Interviewer: The target is an ABM domain-containing protein: MIGVVATLKVQPAKAAEFEKVFLDLAAKVKANEPGCLVYQLTRSKTEEGVYKVLELYASMDALKHHGGTDYFKAAGAAMGPTMAGAPVIEYLDAVE

The starting binder is a nanobody: QVQLVESGGGVVQPGRSLRLSCAASGFSISDNDTGWYRQAPGKQRELVASINFVGDIPIYADSVKGRFTISRDNSKNTMYLQMNSLKPEDTAVYYCAKLASRTDDDRAEYWGQGTQVTVSS

A model of the two together, with the target as the first chain:
């Protein structure tokens, strides 16, 4: 299994717009990607506009599939104007 | 052992093209972020281009956008850098790299010995 932690920095004034776009994406991921085991948006408790996305994939192929979906690409384009900086993506191996 | 071997460098006139190759072993380029760095004489090594293995979206340094193209052939575990419209400022040793598992840093975990590219009239 492959873990991902994505840190997203969002303009605070556009946080509601960002969350709406992201939650729509998350619904599509959960409906269409059985290989995506966890896909959860979370807010930082201390940093305004900072989000962590907690992700778990059954395999590397499942992660690559997620990155190739049309709705993931569309969500990326829609979220771009709300961002305050480049996302930080960290890839992790599950401890079994 | 992780190993990266660059080839395809040479001496060319301005405006010409070169294609660099990087044969990788000890890891899969399809499962890792990869990139190309360069180091000009007396300068720090700089990221030229990278590609994220999720989504396959390349990122380029401003100085090479529109002229250079990063690509991969996963079946050969090989990376490429197509360099068009070469300028004297592109003269450097070029390194291919296996990048860190975090995207907030352009740190290479491993890179090869490099290949010299010289653009002069």
């Amino acid at each position: 299994m492959i873990g991902v932690v994505a840190t997203l920095k969002v303009q605070p004034a556009k946080a509601a717009e960002f969350e709406k776009v992201f939650l729509d994406l998350a619904a599509k991921v959960k409906a269409n990607e059985p290989g995506c085991l966890v896909y959860q948006l979370t807010r930082s408790k201390t940093e305004e506009g900072v989000y962590k996305v907690l992700e778990l994939y059954a395999s590397m192929d499942a992660l690559k599939h997620h990155g190739g979906t049309d709705y993931f690409k569309a969500a990326g384009a829609a979220m771009g104007p709300t961002m305050a900086g480049a996302p930080v993506i960290e890839y992790l191996d599950a401890v079994e | 052992q992780v190993q990266l071997v660059e080839s395809g460098g040479g001496v060319v006139q301005p405006g010409r093209s070169l294609r660099l190759s990087c044969a990788a072993s000890g890891f899969s380029i399809s499962d890792n972020d990869t990139g190309w760095y360069r180091q000009a004489p007396g300068k720090q090594r700089e990221l030229v281009a990278s590609i994220n293995f999720v989504g396959d979206i390349p990122i380029y340094a401003d100085s090479v956008k529109g002229r250079f193209t990063i690509s991969r052939d996963n079946s050969k575990n090989t990376m490429y850098l197509q360099m068009n419209s070469l300028k004297p400022e592109d003269t450097a040793v070029y390194y291919c790299a296996k990048l860190a598992s975090r995207t907030d840093d352009d740190r290479a975990e491993y890179w090869g010995q490099g290949t010299q590219v010289t653009v002069s009239s």

Where do they meet?

Designer: Numbering runs sequentially along each chain, with no antibody scheme. The binder's CDR1 and CDR2 loops meet the target's helical Met60, Leu63 and Lys64. CDR2 also reaches target Tyr91, while CDR3 follows the strand from Val88 to Tyr91. All structures and binding effects here are computed, not measured.

Interviewer: Call the best design so far the template. What does D105R do to it?

Designer: Binder Asp105, in CDR3, has no lasting contact with the target. The variant ranks higher and becomes the template. Arginine finds no regular partner either, so the contacts don't explain the gain.

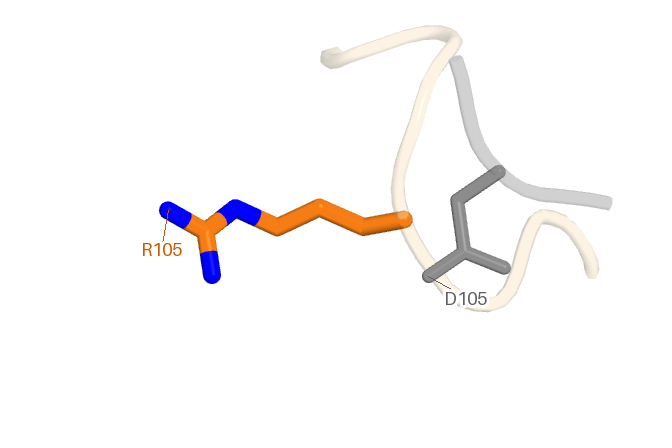
D105R is shown with the old side chain gray and the new one orange; target residues, blue in other close-ups, are too distant to appear. The close-ups each come from a single predicted structure, whose polar contacts are dashed; only those that persist from model to model count as bonds in the text.

Interviewer: What about N52L, in CDR2?

Designer: Binder Asn52 hydrogen-bonds to target Tyr91 in the starting design but has no consistent partner in the template. Computed binding goes up sharply, and the edit is carried forward. Leu52 rests against target Ile89, suggesting that this spot suits a nonpolar side chain. Binder Asp33 now packs against and hydrogen-bonds to target Tyr91, and binder Ile57 meets target Phe72. In exchange, binder Val54 leaves Tyr91, and binder Thr103 gives up its packing against target Ile89 and a bond to the target's Pro87 backbone.

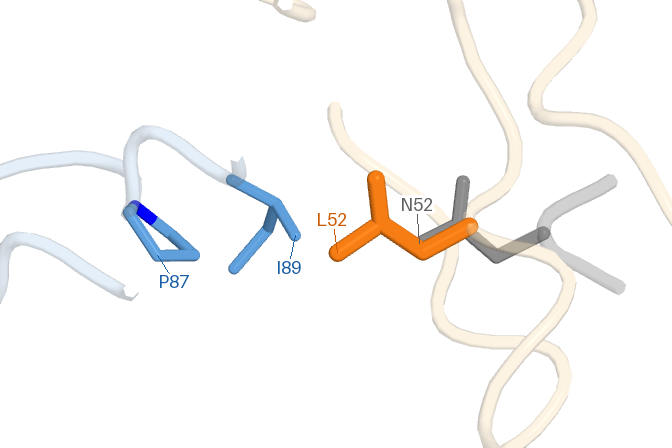
N52L is shown beside target Pro87 and Ile89.

Interviewer: How do S30D, G55H and S101W fare together?

Designer: Binder Ser30 hydrogen-bonds to target Lys64, and binder Gly55 grazes target Gly67 and Phe72. Binder Ser101 lies against target Tyr91, their backbones hydrogen-bonded. The variant ranks far lower, with no reliable placement on the target. Larger side chains may crowd the interface, but no single edit can be blamed.

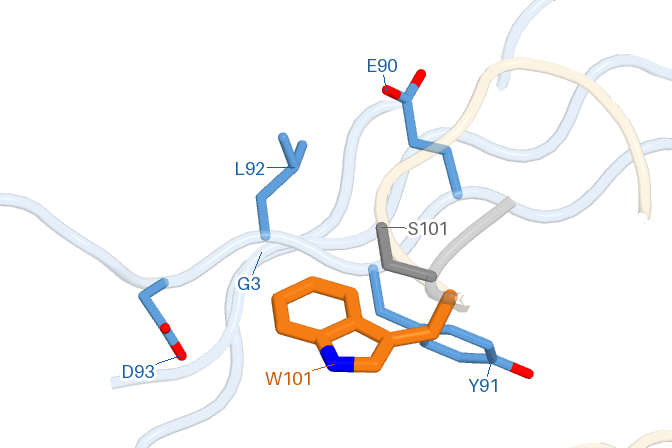
S101W is shown with the variant overlaid on the template's pose, near target Gly3, Glu90, Tyr91, Leu92 and Asp93.

Interviewer: And S30Y alone?

Designer: It replaces the CDR1 serine that bonds to target Lys64, and it comes out behind in the prediction. Tyrosine leans against that lysine instead, which apparently doesn't make up for the hydrogen bond.

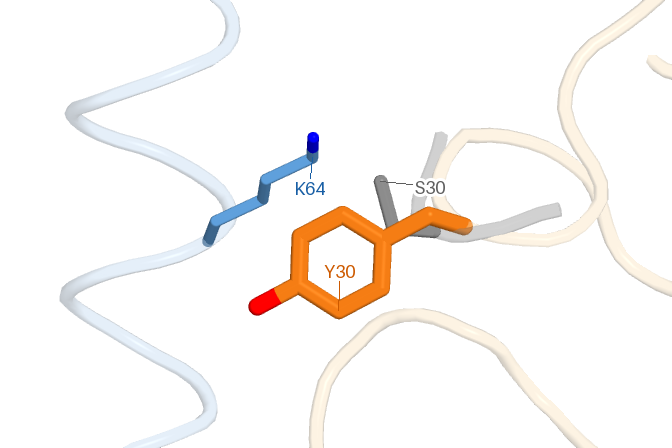
S30Y is shown with target Lys64.

Interviewer: What happens with F53W?

Designer: Binder Phe53, in CDR2, nestles among target Met60, Leu63, Lys64 and Tyr91, between helix and strand. Computed binding goes down steeply. No trustworthy pose emerges; perhaps tryptophan's larger ring system doesn't fit there.

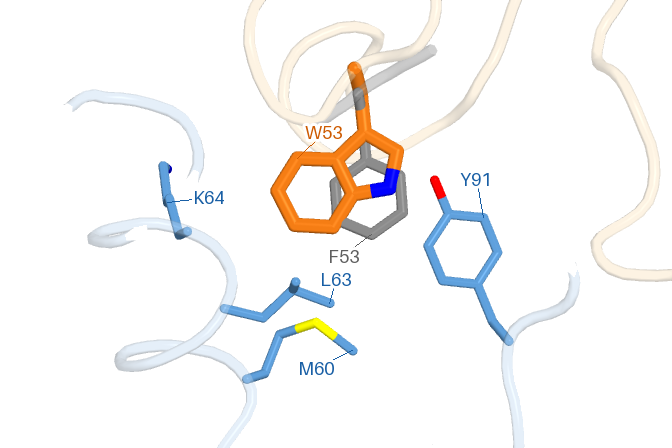
F53W is shown among target Met60, Leu63, Lys64 and Tyr91.

Interviewer: Suppose the edits are F53Y, I59F and R102H.

Designer: Besides that phenylalanine, they replace binder Ile59, which touches Pro87 in a target loop, and binder Arg102, which lies along target Glu90. This ranks far lower, and the binder can't be placed with confidence. Burying tyrosine's hydroxyl could be costly, though the other edits may matter as much.

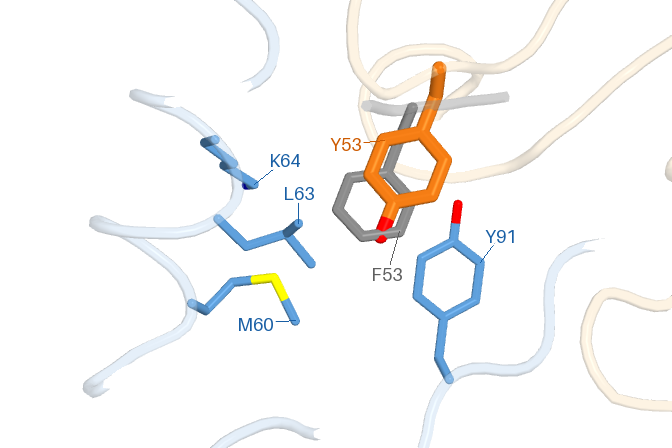
F53Y is shown with target Met60, Leu63, Lys64 and Tyr91.

Interviewer: What does F53M do?

Designer: It swaps the ring between the target's helix and Tyr91 for a flexible chain. The prediction puts it far behind. Methionine still reaches target Met60, Leu63 and Tyr91 but misses Lys64. Binder Val54 picks up target Phe72, while binder Thr103 loses its hydrogen bonding to target Ile89. Being nonpolar seems insufficient here without the ring's shape.

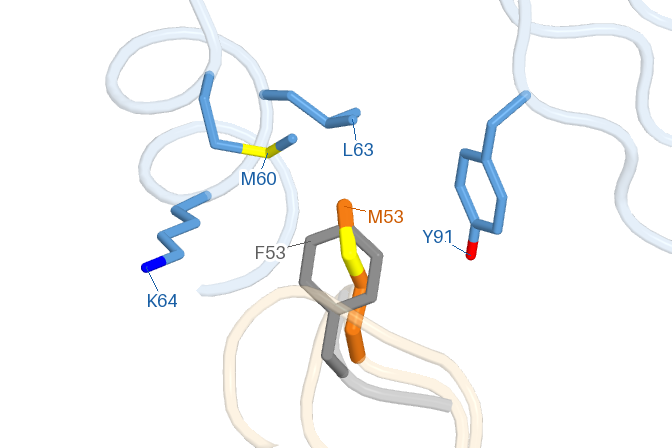
F53M is shown amid target Met60, Leu63, Lys64 and Tyr91.

Interviewer: And I57L?

Designer: Binder Ile57, in CDR2, sits against the target's helical Phe72. The variant ranks lower. Leucine makes no stable contact, and target Ile89 loses both its packing with binder Leu52 and its bonds to binder Thr103. Leucine and isoleucine are the same size, so the branch position probably matters.

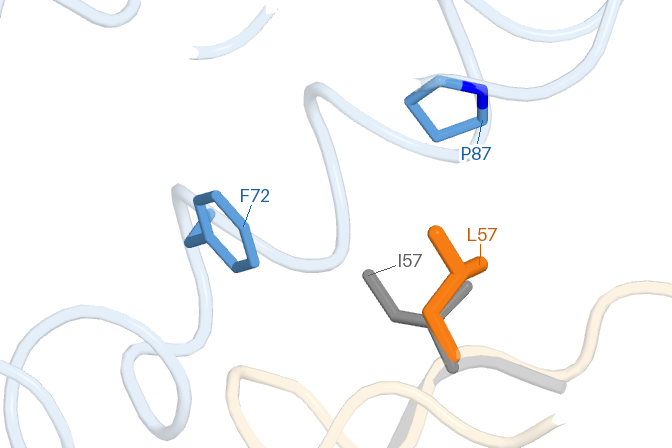
I57L is shown near target Phe72 and Pro87.

Interviewer: How about F53Y and I59F with S101D?

Designer: In the template, these binder positions touch the target's helix and Tyr91, its Pro87, and its Tyr91 again, respectively. Computed binding goes down a long way, leaving no dependable pose. F53Y and I59F have now fared badly together twice, which casts suspicion on them without isolating either.

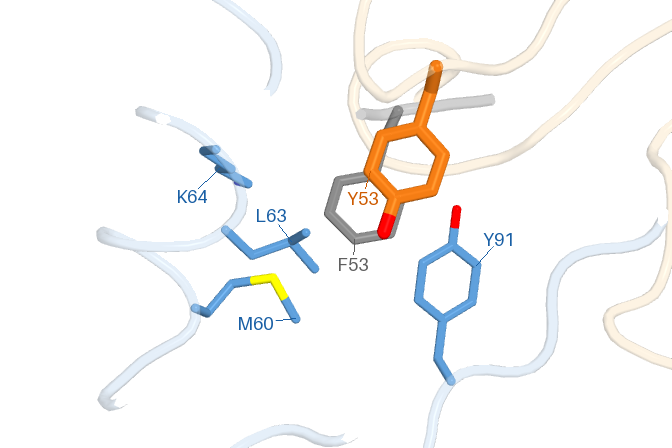
F53Y is shown next to target Met60, Leu63, Lys64 and Tyr91.

Interviewer: What of S30A, S101T and D104Y?

Designer: Binder Ser30 and Ser101 bond to target Lys64 and Tyr91, respectively, and binder Asp104 rests on target Val88. The combination comes out far behind in the prediction. The new residues only skim target Lys64, Tyr91 and Glu90. Binder Phe53 loses target Leu63, binder Arg102 loses target Glu90, and binder Thr103 loses its backbone pairing with target Ile89. The interface seems to loosen broadly, with no one edit clearly responsible.

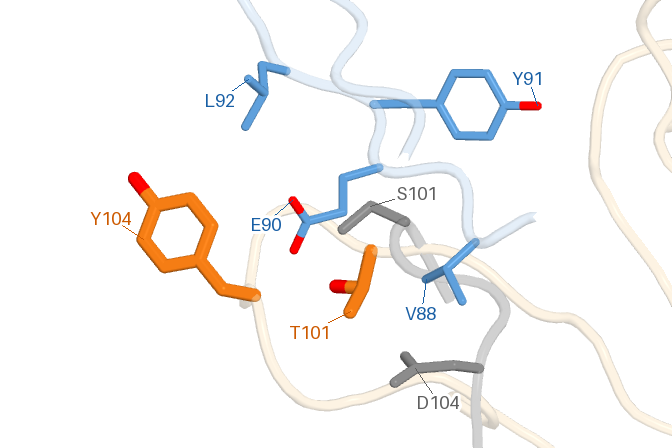
S101T and D104Y are shown with target Val88, Glu90, Tyr91 and Leu92.

Interviewer: Where does F53I land?

Designer: It replaces the ring touching target Met60, Leu63, Lys64 and Tyr91, and ranks far lower. Like methionine, isoleucine keeps all but Lys64, and binder Val54 gains target Phe72. Binder Leu52, Ile59 and Ser101 lose their packing against target Ile89, Pro87 and Tyr91, respectively. A short, branched side chain may seat the binder differently.

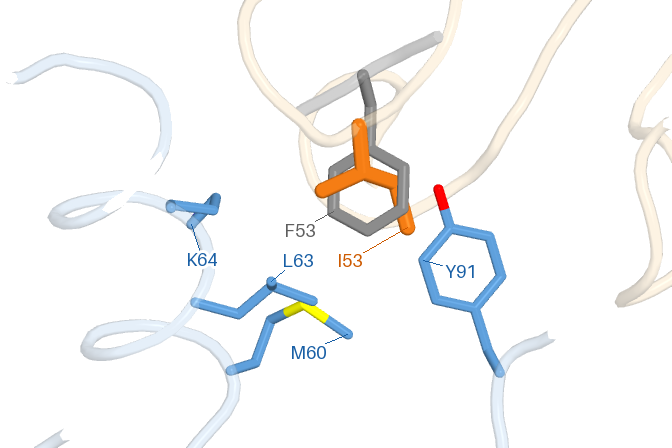
F53I is shown among target Met60, Leu63, Lys64 and Tyr91.

Interviewer: And L52A?

Designer: Binder Leu52 covers target Ile89. With alanine, computed binding goes down heavily. Ala52 merely brushes target Tyr91, which binder Val54 now also meets, while binder Ile59 and Arg102 part from target Pro87 and Glu90. Together with the asparagine comparison, this suggests the position needs both nonpolar character and reach.

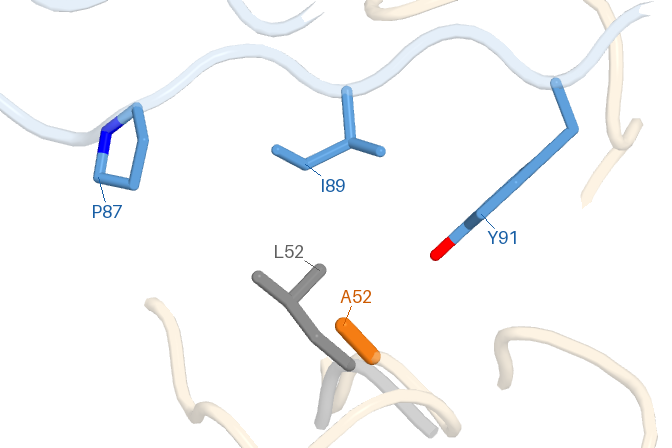
L52A is shown beside target Pro87, Ile89 and Tyr91.

Interviewer: What does R102P do in CDR3?

Designer: Binder Arg102 lies against target Glu90. The variant comes out behind in the prediction. Proline keeps that contact, but binder Ser101 and Thr103 lose their hydrogen bonds to target Tyr91 and Ile89. Proline restricts the backbone, which plausibly pulls its neighbours out of line with the strand.

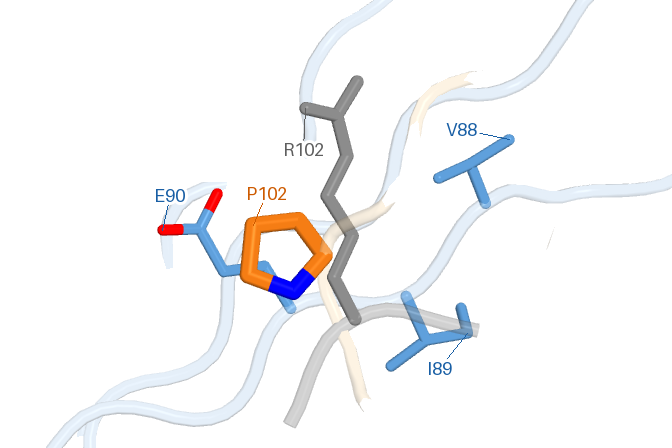
R102P is shown along target Val88, Ile89 and Glu90.

Interviewer: How does D104F compare?

Designer: Binder Asp104 touches target Val88. The edit ranks lower. Phenylalanine settles against nothing, the backbone bonds from CDR3 to target Ile89 and Tyr91 disappear, and binder Arg102 leaves target Glu90. Although valine is a nonpolar neighbour, a bulky ring here may disturb the loop.

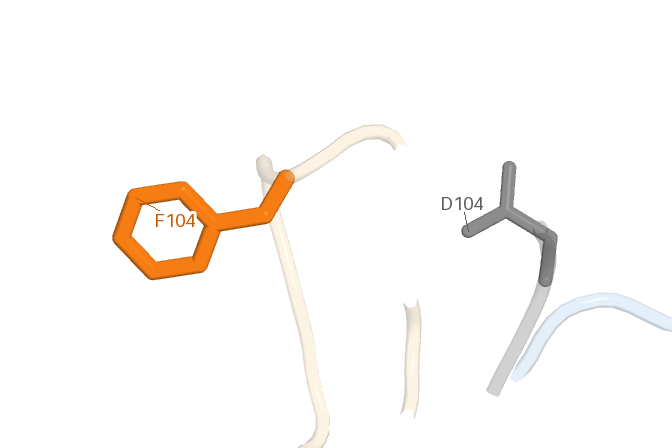
D104F is shown with the template overlaid on the variant's pose and no target residue near enough to draw.

Interviewer: Take F53L, R102T and E109D together.

Designer: Binder Phe53 spans the target's helix and Tyr91, binder Arg102 meets target Glu90, and binder Glu109 has no regular partner. Computed binding goes down. Leu53 retains target Met60, Lys64 and Tyr91 but not Leu63; binder Thr102 hardly reaches Glu90, and binder Asp109 stays unengaged. Binder Val54 gains target Phe72, and binder Thr103 stops bonding to target Ile89. That resembles F53M, so the missing ring may contribute, but the edits aren't separated.

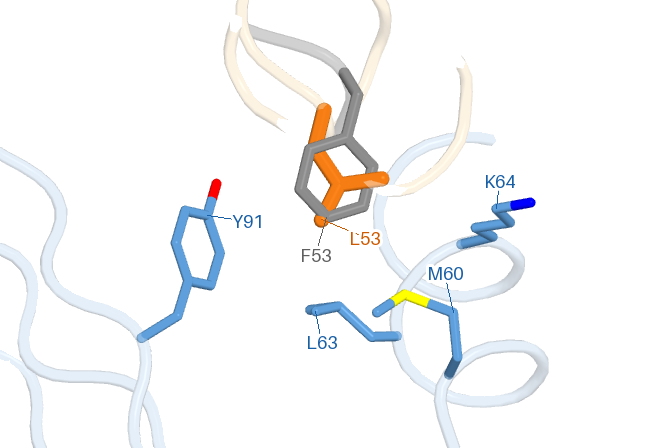
F53L is shown with target Met60, Leu63, Lys64 and Tyr91.

Interviewer: What about S30Q?

Designer: Binder Ser30 has its hydrogen bond to target Lys64. The variant ranks lower. Glutamine only grazes the lysine, and binder Thr103 loses its bonds to target Ile89. Glutamine can hydrogen-bond, so serine's advantage over it and tyrosine probably lies in being short.

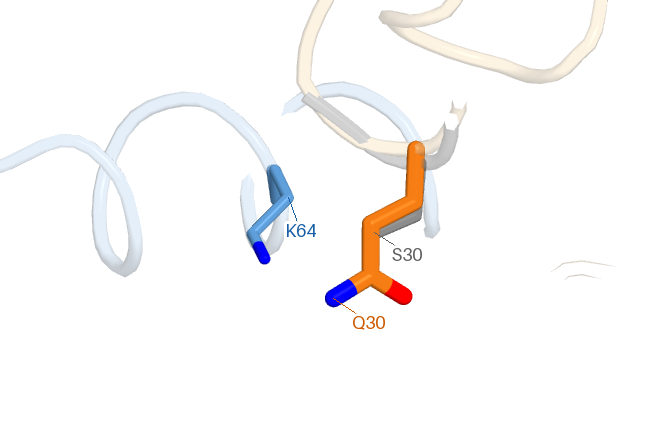
S30Q is shown beside target Lys64.

Interviewer: And V54K?

Designer: Binder Val54, in CDR2, sits against target Leu63. The prediction leaves this variant far behind, without a credible pose. A likely cause is a long, charged side chain at a nonpolar contact, close to the target's own positive Lys64.

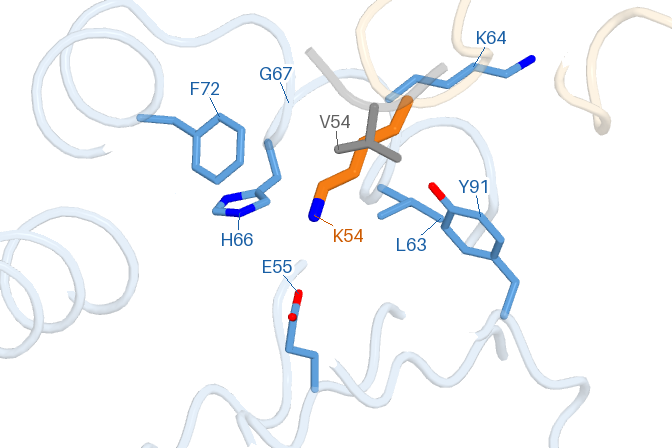
V54K is shown with target Glu55, Leu63, Lys64, His66, Gly67, Phe72 and Tyr91.

Interviewer: How do S101A, T103G and D106V fare?

Designer: Binder Ser101 and Thr103 pair with the target backbone at Tyr91 and Ile89, while binder Asp106 has no lasting contact. The variant comes out ahead in the prediction and becomes the template. Ala101 now rests against target Glu90, the binder's Gly103 backbone hydrogen-bonds to that glutamate, and binder Val106 meets target Val88. The earlier backbone pairing is gone, binder Arg102 leaves Glu90, and binder Asp104 approaches the like-charged target Glu47. CDR3 seems to find another way to lie on the strand, though no edit can take sole credit.

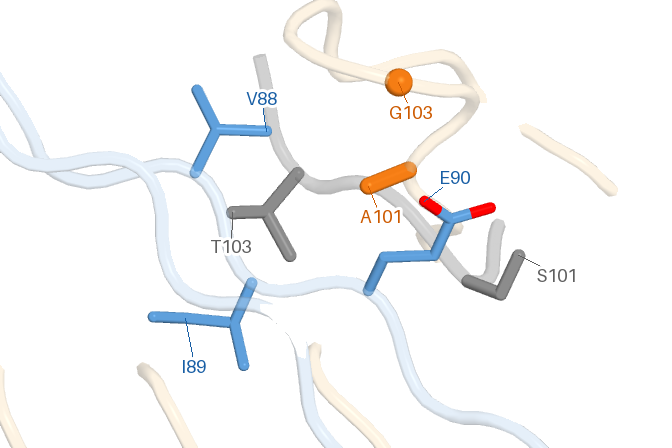
S101A and T103G are shown near target Val88, Ile89 and Glu90, with the earlier binder overlaid on the variant's pose.

Interviewer: Which design ranks highest overall?

Designer: The one carrying N52L, S101A, T103G, D105R and D106V. It ranks far higher than the start, and its interface is predicted with confidence. Its sequence is: QVQLVESGGGVVQPGRSLRLSCAASGFSISDNDTGWYRQAPGKQRELVASILFVGDIPIYADSVKGRFTISRDNSKNTMYLQMNSLKPEDTAVYYCAKLAARGDRVRAEYWGQGTQVTVSS

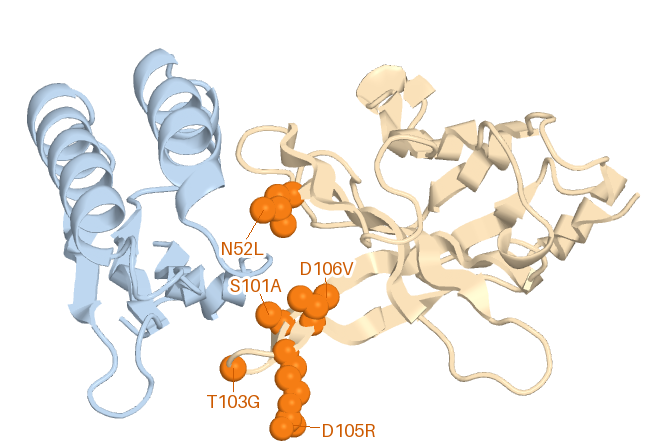
The whole complex is shown with the target pale blue, the binder pale orange, and side chains that differ from the start as orange spheres.

Interviewer: So what does this target want from a binder?

Designer: The predictions favor a closely fitted, nonpolar CDR2. Binder Phe53 sits between the target's helix and Tyr91, and tryptophan, methionine and isoleucine each fall far short there. Around it, binder Leu52 meets target Ile89, binder Val54 meets target Leu63, binder Ile57 meets target Phe72, and binder Ile59 meets target Ala86 and Pro87.

In CDR1 they favor short polar side chains: binder Asp31 forms a salt bridge with target Lys64, and binder Asp33 hydrogen-bonds to target Tyr91. Binder Ser30 outranks tyrosine and glutamine, though its bond to Lys64 is not evident in the top design.

In CDR3 they favor small residues at 101 and 103 combined with a valine at 106 against target Val88. Backbone pairing with the strand appears replaceable when other contacts take over. For predicted binding, avoid lysine at binder position 54, shrinking Leu52, moving the branch of Ile57, proline at 102 and a bulky ring at 104.